A nanobody against an actinomycete CAP domain-containing protein

The target, a CAP domain-containing protein from Actinomycetes, has this sequence: MAELVNHARAEAGCPALRIDERLANAAQRHSADMAERNYFSHTSPDGASFVDRARAAGYPRPGGENIAKGQRSAEQVMESWMQSSGHRANILNCRFTALGMGLDTRGWVWTQVFGR

The starting binder is a nanobody of 125 residues: QVQLVESGGGSVQAGGSLRLSCAASGRTSSLLSMAWFRQAPGKERENVAVIDLEDGDTYYAESVKGRFTISRDNAKNTVYLQMNSLKPEDTAVYYCAASDRVFPGPPPADEFEYWGQGTQVTVSS

Predicted complex (target, then binder):
């Protein structure tokens, strides 16, 4: 996944993202929560946003989040995100420096969180 | 829930100035961006200015650069649009918008989750 994202970013003239474990922890927890509690939303049932979740994981400056459900490969999810203007805008945001990924295969729920 | 309330609209002669305000209330702690949009009759809503609420970076539509300034008062959860050297072409309903995302430049309207009701600005020649 990170290789696909950084390839697209290089083509757009953006710096490569580094993987951040704190963002990955937030992303994985959100994917697991969406699968466990059967919802699909940027907002958790308790009202938490991706900003709240990333800060709770210790990352101070989150900037964006993409989610997807049902795709069975990194390539499928990346293609879907790049076909959506909102998701693509996050991936191609040159102000971001960090990335975290999460996946829960109980519902094939993908979470991608970006940081500054 | 976030609520946005615009104020400061009105009528002014060409060359004049107006200052718009947008007060945010509710669950504002996770908001990362606020913006001004405008919509003239018969046209699509267009971005005017965007501000990053944490680092203060700003972006402007080309048509308003050098004339309009977006700013924020963190203590009041309020953003402003100072509009100088107004032209009849600036006549529109101006909308405040907010998002929990960070944008690399002026994004389209569908990237924003929260909207105010709008305030009319009319510039007479």

In the starting complex, the site combines a positively charged cluster (target Arg55, Arg61, Arg95 and Arg116) with nonpolar surface at target Phe50, Val51 and Phe96. Of the binder's three recognition loops, CDR1 lies against target Val51, the acidic CDR2 faces the arginines, and CDR3 reaches target Gly63 and Asn93. Numbering is sequential along each chain and follows no antibody scheme. All structures and effects on binding are computed, so they are plausible estimates and not measurements.

Round 1 makes three swaps in the binder: p.Asp52Gly, p.Asp57Asn and p.Val102Ile. Both aspartates form salt bridges with target Arg95, and Asp52 also pairs with target Arg116. Val102 nestles among target Gly63, Arg95, Phe96 and Arg116. In complex with the target, the variant is predicted to bind far less favorably than the starting design, which remains the current lead. The variant cannot be placed reliably on the target. Losing negative charge beside the arginines is a likely cause, although the three swaps are not separated.

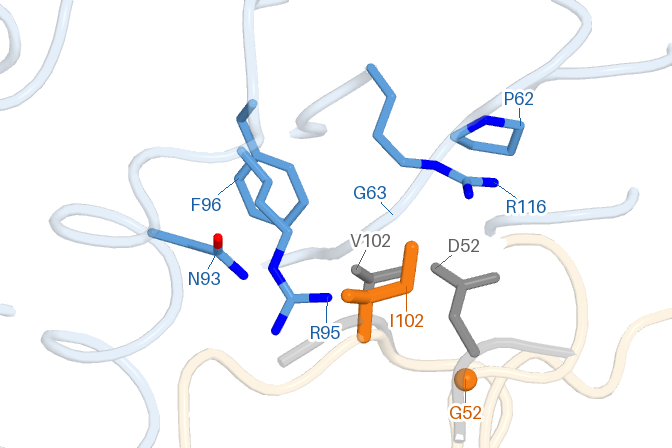
The swaps p.Val102Ile and p.Asp52Gly near target Gly63, Arg95, Phe96 and Arg116, with old side chains in gray, new ones in orange and target residues in blue. Throughout, dashed lines are the polar contacts of just the one model drawn; the description keeps to bonds found in a majority of the models.

Round 2 tests p.Leu32Thr in CDR1, where the leucine rests against target Val51 and Gly63. With this swap, the binder is expected to grip about as tightly as the current lead, which is kept. Thr32 only grazes target Arg116, and binder Phe103 loses its backbone hydrogen bond to target Arg95. Gains elsewhere may compensate, including a salt bridge from binder Glu54 to target Arg61 and contact between binder Asp100 and target Val51.

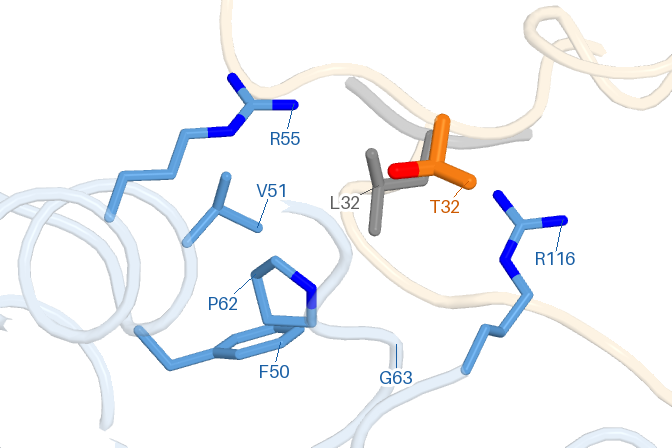
The swap p.Leu32Thr with target Val51, Gly63 and Arg116.

Round 3 introduces p.Pro104Asp in CDR3, replacing a proline that lies against target Asn93. The swap seems to help predicted binding, and the variant becomes the current lead. Asp104 touches target Asn93 and Arg95 and forms a hydrogen bond to the backbone of target Cys94, while binder Asp57 gains packing against Arg95. A short polar side chain probably suits this target loop because it can engage backbone groups that the proline ring cannot.

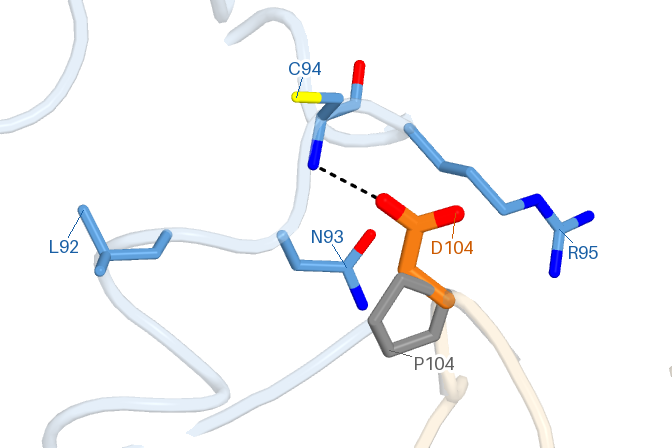
The swap p.Pro104Asp beside target Leu92, Asn93, Cys94 and Arg95.

Round 4 makes p.Glu111Asp, shortening a CDR3 side chain that brushes target Ser85 and Gly86. The resulting binder is a stronger predicted hit than the current lead and replaces it. Asp111 keeps the negative charge and has only a marginal contact with target Gly86. The contacts do not explain the gain.

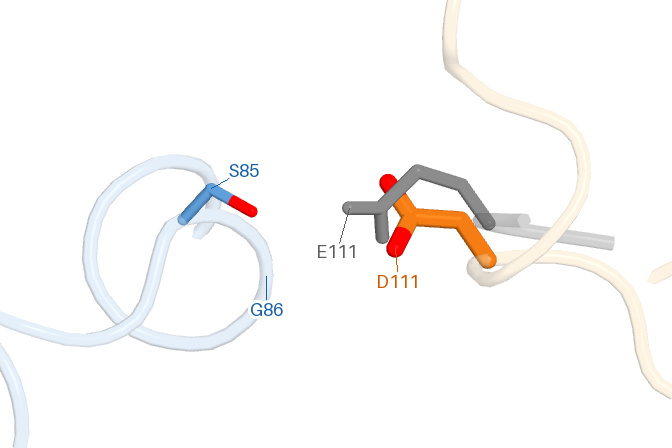
The swap p.Glu111Asp with target Ser85 and Gly86.

Round 5 applies p.Asp104Pro, restoring proline where the aspartate contacts target Asn93, Arg95 and the backbone of Cys94. In simulations of the complex, this variant is predicted to bind less favorably than the current lead, so Asp104 stays. Proline retains only the contact with target Asn93. The result mirrors round 3 and supports the inference that a polar side chain is useful here.

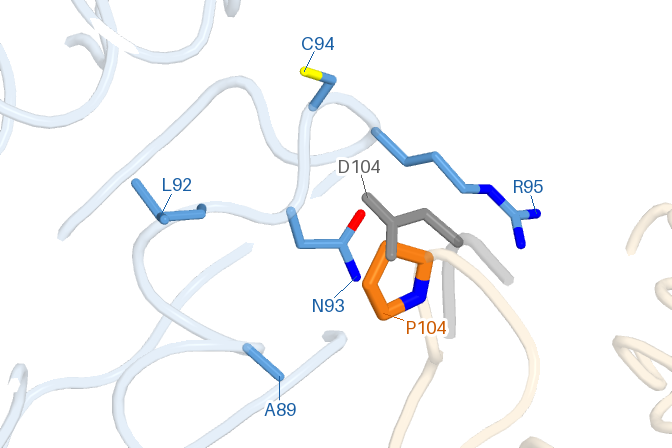
The swap p.Asp104Pro near target Ala89, Asn93, Cys94 and Arg95.

Round 6 tests p.Leu32Asp, at a leucine that leans on target Val51. Once the swap is made, the binder is predicted to hold the target far more loosely than the current lead does, and it is set aside. No dependable binding arrangement emerges. Since threonine is tolerated here, the trouble probably lies less in losing leucine than in placing a charged group, which prefers water, against a nonpolar valine.

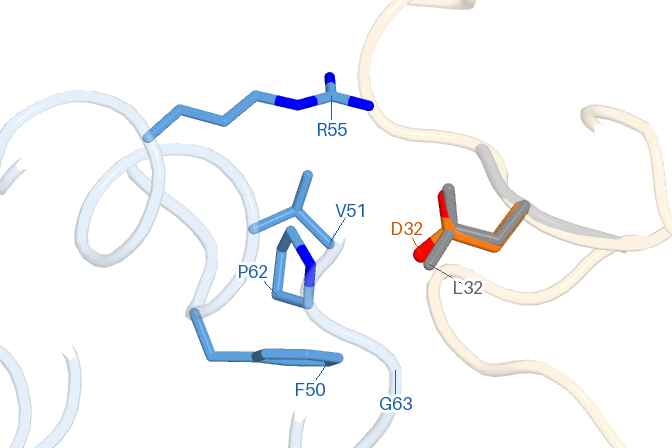
The swap p.Leu32Asp, laid onto the earlier design's pose, with target Phe50, Val51 and Arg55.

Round 7 makes p.Arg101Ala in CDR3. The arginine forms hydrogen bonds with target Asn90 and the backbone of target Gly86. The swap appears to hurt computed binding severely, and the arginine is retained. The variant has no well-defined position on the target. Alanine can neither span the distance nor donate side-chain hydrogen bonds, which suggests that Arg101 anchors CDR3 to this target helix.

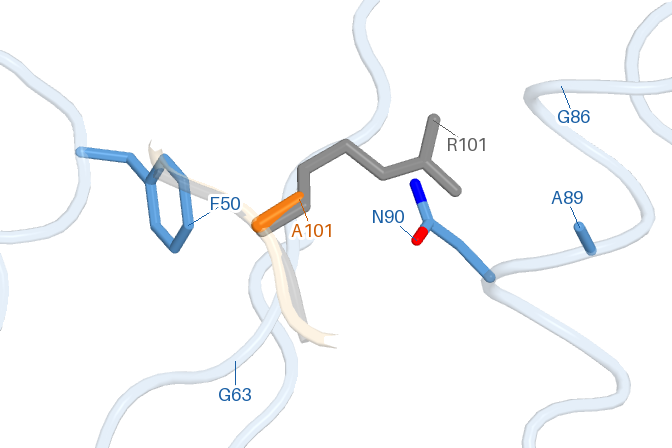
The swap p.Arg101Ala with target Phe50, Gly86, Ala89 and Asn90.

Round 8 combines p.Asp104Asn, p.Pro106Leu and p.Asp110Glu in CDR3. Asp104 engages target Asn93, Cys94 and Arg95, whereas binder Pro106 and Asp110 make no lasting contact with the target. This binder is a stronger computed hit than the current lead, and all three swaps are carried forward. Asn104 keeps only the contact with target Arg95, and neither Leu106 nor Glu110 settles against the target. The contacts do not account for the improvement. A change in loop shape is possible, but no single swap can take the credit.

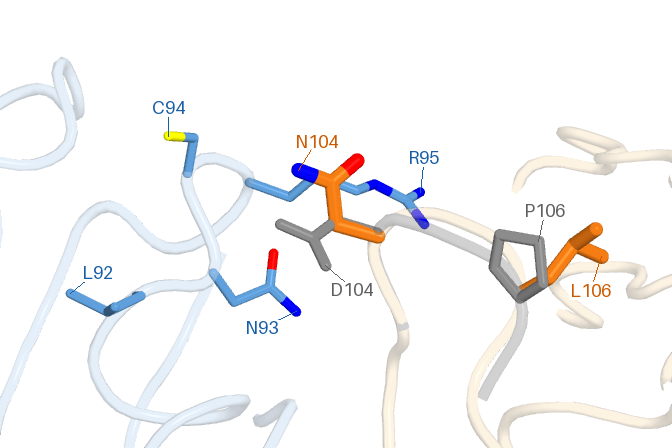
The swaps p.Asp104Asn and p.Pro106Leu with target Leu92 through Arg95.

Round 9 alters CDR1 with p.Ser29Phe, p.Ser30Gly and p.Leu32Tyr. The backbone of Ser29 forms a hydrogen bond with target Arg55, and Ser30 and Leu32 both touch target Val51. In the simulated complex, the variant is expected to bind far less favorably than the current lead and is dropped. Tyr32 meets target Val51 and Pro62 and forms a hydrogen bond with Arg55, but Phe29 and Gly30 only skim the target. Binder Arg27 also loses its hydrogen bond to the backbone of target Gly47. The added bulk and a flexible glycine may together displace the loop.

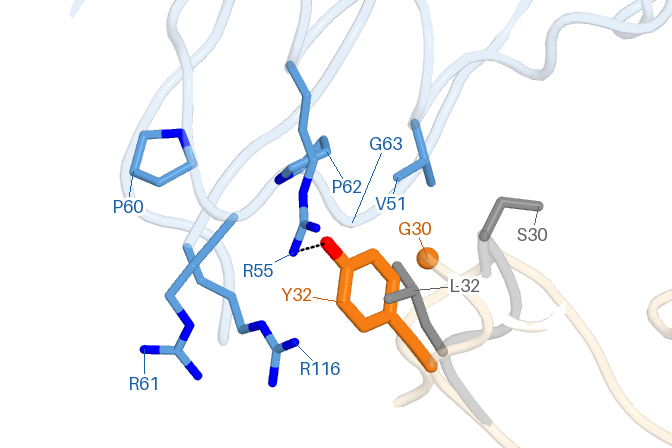
The swaps p.Leu32Tyr and p.Ser30Gly near target Val51, Arg55 and Pro62.

Round 10 introduces p.Phe103Tyr at a CDR3 residue whose backbone forms a hydrogen bond with target Arg95. With the added hydroxyl, the binder is expected to grip more loosely than the current lead, so phenylalanine stays. Tyr103 makes the same backbone bond, and the contacts leave the loss unexplained.

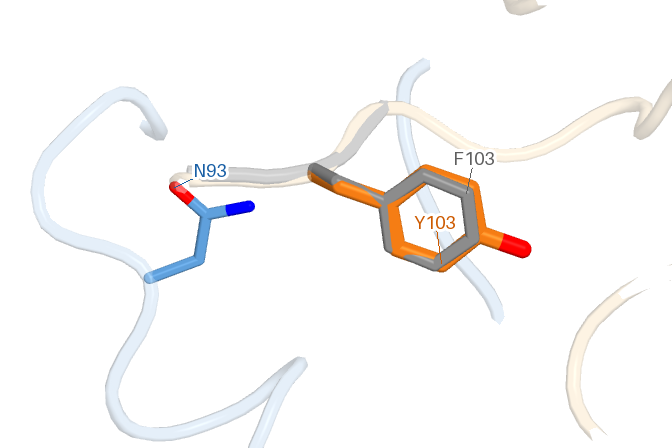
The swap p.Phe103Tyr beside target Asn93.

Round 11 tests p.Val102Ser. The valine fits against target Gly63, Arg95, Phe96 and Arg116, and its backbone forms hydrogen bonds with target Gly63 and Asn93. The swap seems to hurt modelled binding and is not adopted. Serine keeps the backbone bonds and adds a hydrogen bond to target Arg116, but it loses the packing against Arg95, Phe96 and Arg116. Binder Glu54 also loses its salt bridges to target Arg61 and Arg116, and binder Asp55 its bridge to Arg61. A nonpolar side chain probably fills this space better and may help keep CDR2 aligned with the arginines.

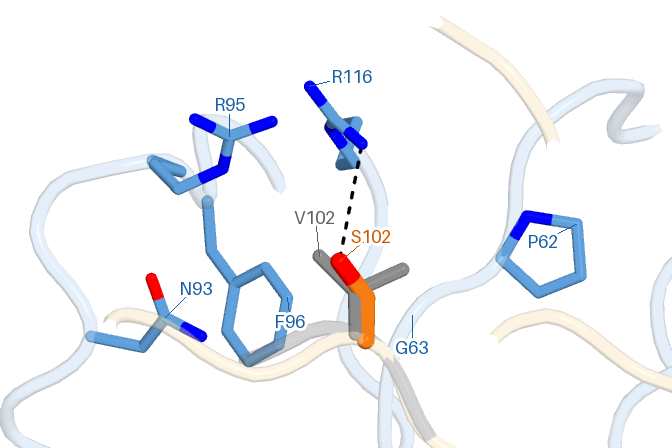
The swap p.Val102Ser among target Gly63, Asn93, Arg95, Phe96 and Arg116.

Round 12 makes p.Ser29Arg in CDR1, where the serine bonds to target Arg55 through its backbone. The binder is predicted to be a hit comparable to the current lead, which stands. Arg29 preserves that hydrogen bond, presumably because it does not depend on the side chain.

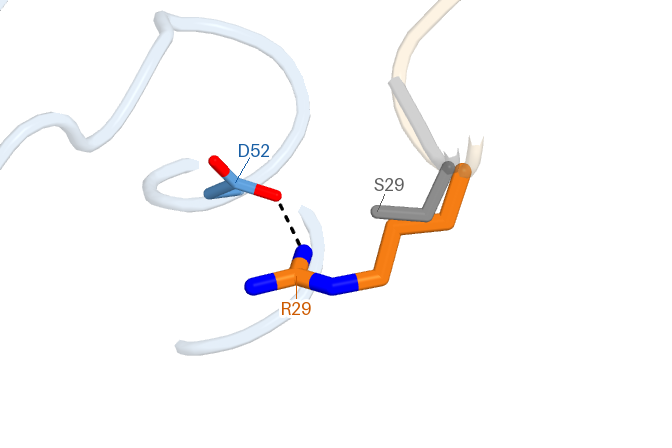
The swap p.Ser29Arg with target Asp52.

Round 13 places the opposite charge at the same position with p.Ser29Asp, again replacing the serine whose backbone meets target Arg55. In simulations, this variant is predicted to bind about as favorably as the current lead, and serine is kept. The backbone bond persists. Tolerance of either charge suggests that this side chain contributes little to the interface.

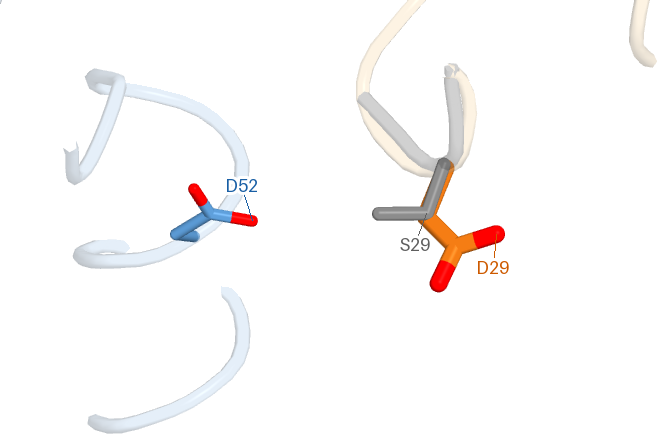
The swap p.Ser29Asp with target Asp52.

Round 14 applies p.Asn104Leu to the CDR3 asparagine that rests on target Arg95. After this swap, the predicted grip is looser than that of the current lead, and asparagine remains. Leucine still touches target Arg95, so no lost contact explains the decline. Taken with the proline results, it suggests that this polar stretch of the target prefers a small polar neighbor.

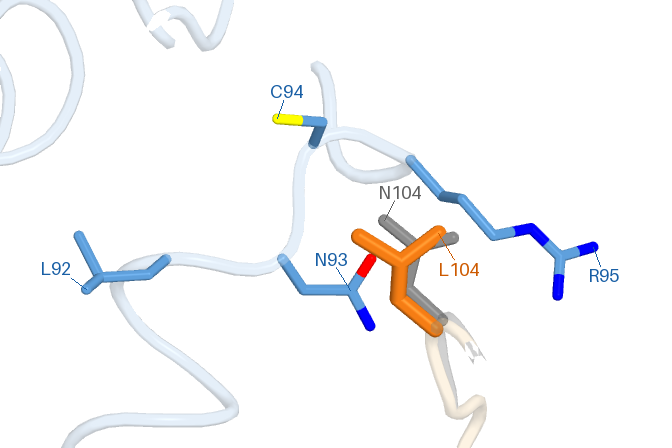
The swap p.Asn104Leu beside target Asn93, Cys94 and Arg95.

Round 15 tests p.Arg27Tyr in CDR1. The arginine forms a salt bridge with target Asp52 and a hydrogen bond to the backbone of target Gly47. The swap seems not to matter for predicted binding, and the current lead is unchanged. Tyr27 gives up both interactions but lies against target Asp52 and forms a hydrogen bond with it, which may be a roughly even trade.

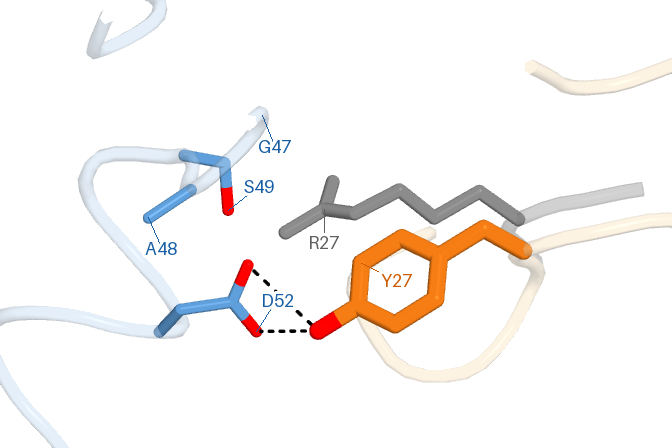
The swap p.Arg27Tyr near target Gly47, Ala48, Ser49 and Asp52.

Round 16 introduces p.Val102Leu, enlarging the CDR3 side chain that sits among target Gly63, Arg95, Phe96 and Arg116. As a computed hit, this binder is on a par with the current lead, so valine stays. Leucine reproduces the packing and backbone bonds of valine, and binder Leu32 gains contact with target Gly63. Compared with serine, this suggests that nonpolar character matters more here than exact shape.

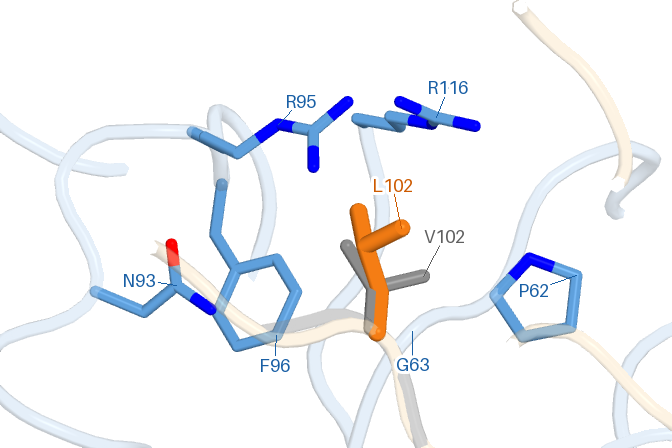
The swap p.Val102Leu among target Gly63, Arg95, Phe96 and Arg116.

Round 17 combines p.Arg27Tyr, p.Asp52Tyr and p.Asp100Leu, one in each loop. Binder Arg27 engages target Gly47 and Asp52, while the binder's own Asp52 pairs with target Arg95 and Arg116. Binder Asp100 lightly brushes target Ser49, Phe50, Val51 and Gly63. In the modelled complex, the variant is expected to bind far less favorably than the current lead and is discarded. Tyr27 forms a hydrogen bond with target Asp52, but Tyr52 only grazes target Arg95 and Leu100 remains marginal. Binder Glu54 loses its bridges to target Arg61 and Arg116, and binder Phe103 its bond to target Arg95, although binder Ser30 and Asn104 gain contacts. Because p.Arg27Tyr alone is neutral, disruption of the CDR2 salt bridges is a plausible cause, but a contribution from p.Asp100Leu cannot be excluded.

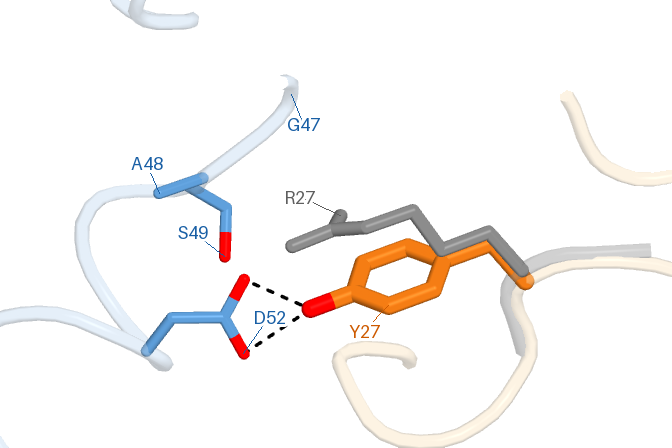
The swap p.Arg27Tyr of round 17 with target Gly47, Ser49 and Asp52.

The best design overall is the one from round 8, which is predicted to bind far more favorably than the starting nanobody and has a confidently modelled interface. It differs from the start by p.Pro104Asn, p.Pro106Leu, p.Asp110Glu and p.Glu111Asp, all in CDR3.

Its sequence is: QVQLVESGGGSVQAGGSLRLSCAASGRTSSLLSMAWFRQAPGKERENVAVIDLEDGDTYYAESVKGRFTISRDNAKNTVYLQMNSLKPEDTAVYYCAASDRVFNGLPPAEDFEYWGQGTQVTVSS

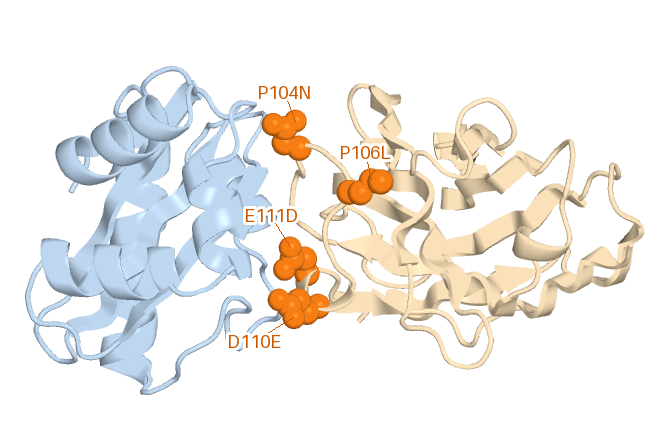
The whole final complex, with the target in pale blue, the binder in pale orange and the side chains that differ from the start as orange spheres.

Against this target, the predictions favor an acidic CDR2, with binder Asp52, Glu54, Asp55 and Asp57 facing the arginine cluster, although the evidence comes from contacts and combined swaps. In CDR3, they favor Arg101 for its hydrogen bonds to target Gly86 and Asn90, and valine or leucine at 102 against target Gly63 and Phe96. They also prefer phenylalanine to tyrosine at binder position 103 and a small polar residue at 104. Binder Asp111 is predicted to help for unclear reasons, while Leu106 and Glu110 are supported only together with Asn104. In CDR1, position 32 accepts leucine or threonine, position 29 accepts either charge, and position 27 accepts arginine or tyrosine. The predictions argue against stripping acids from CDR2, truncating Arg101, placing aspartate at 32 or serine at 102, using proline or leucine at 104, and combining aromatic residues at 29 and 32 with glycine at 30.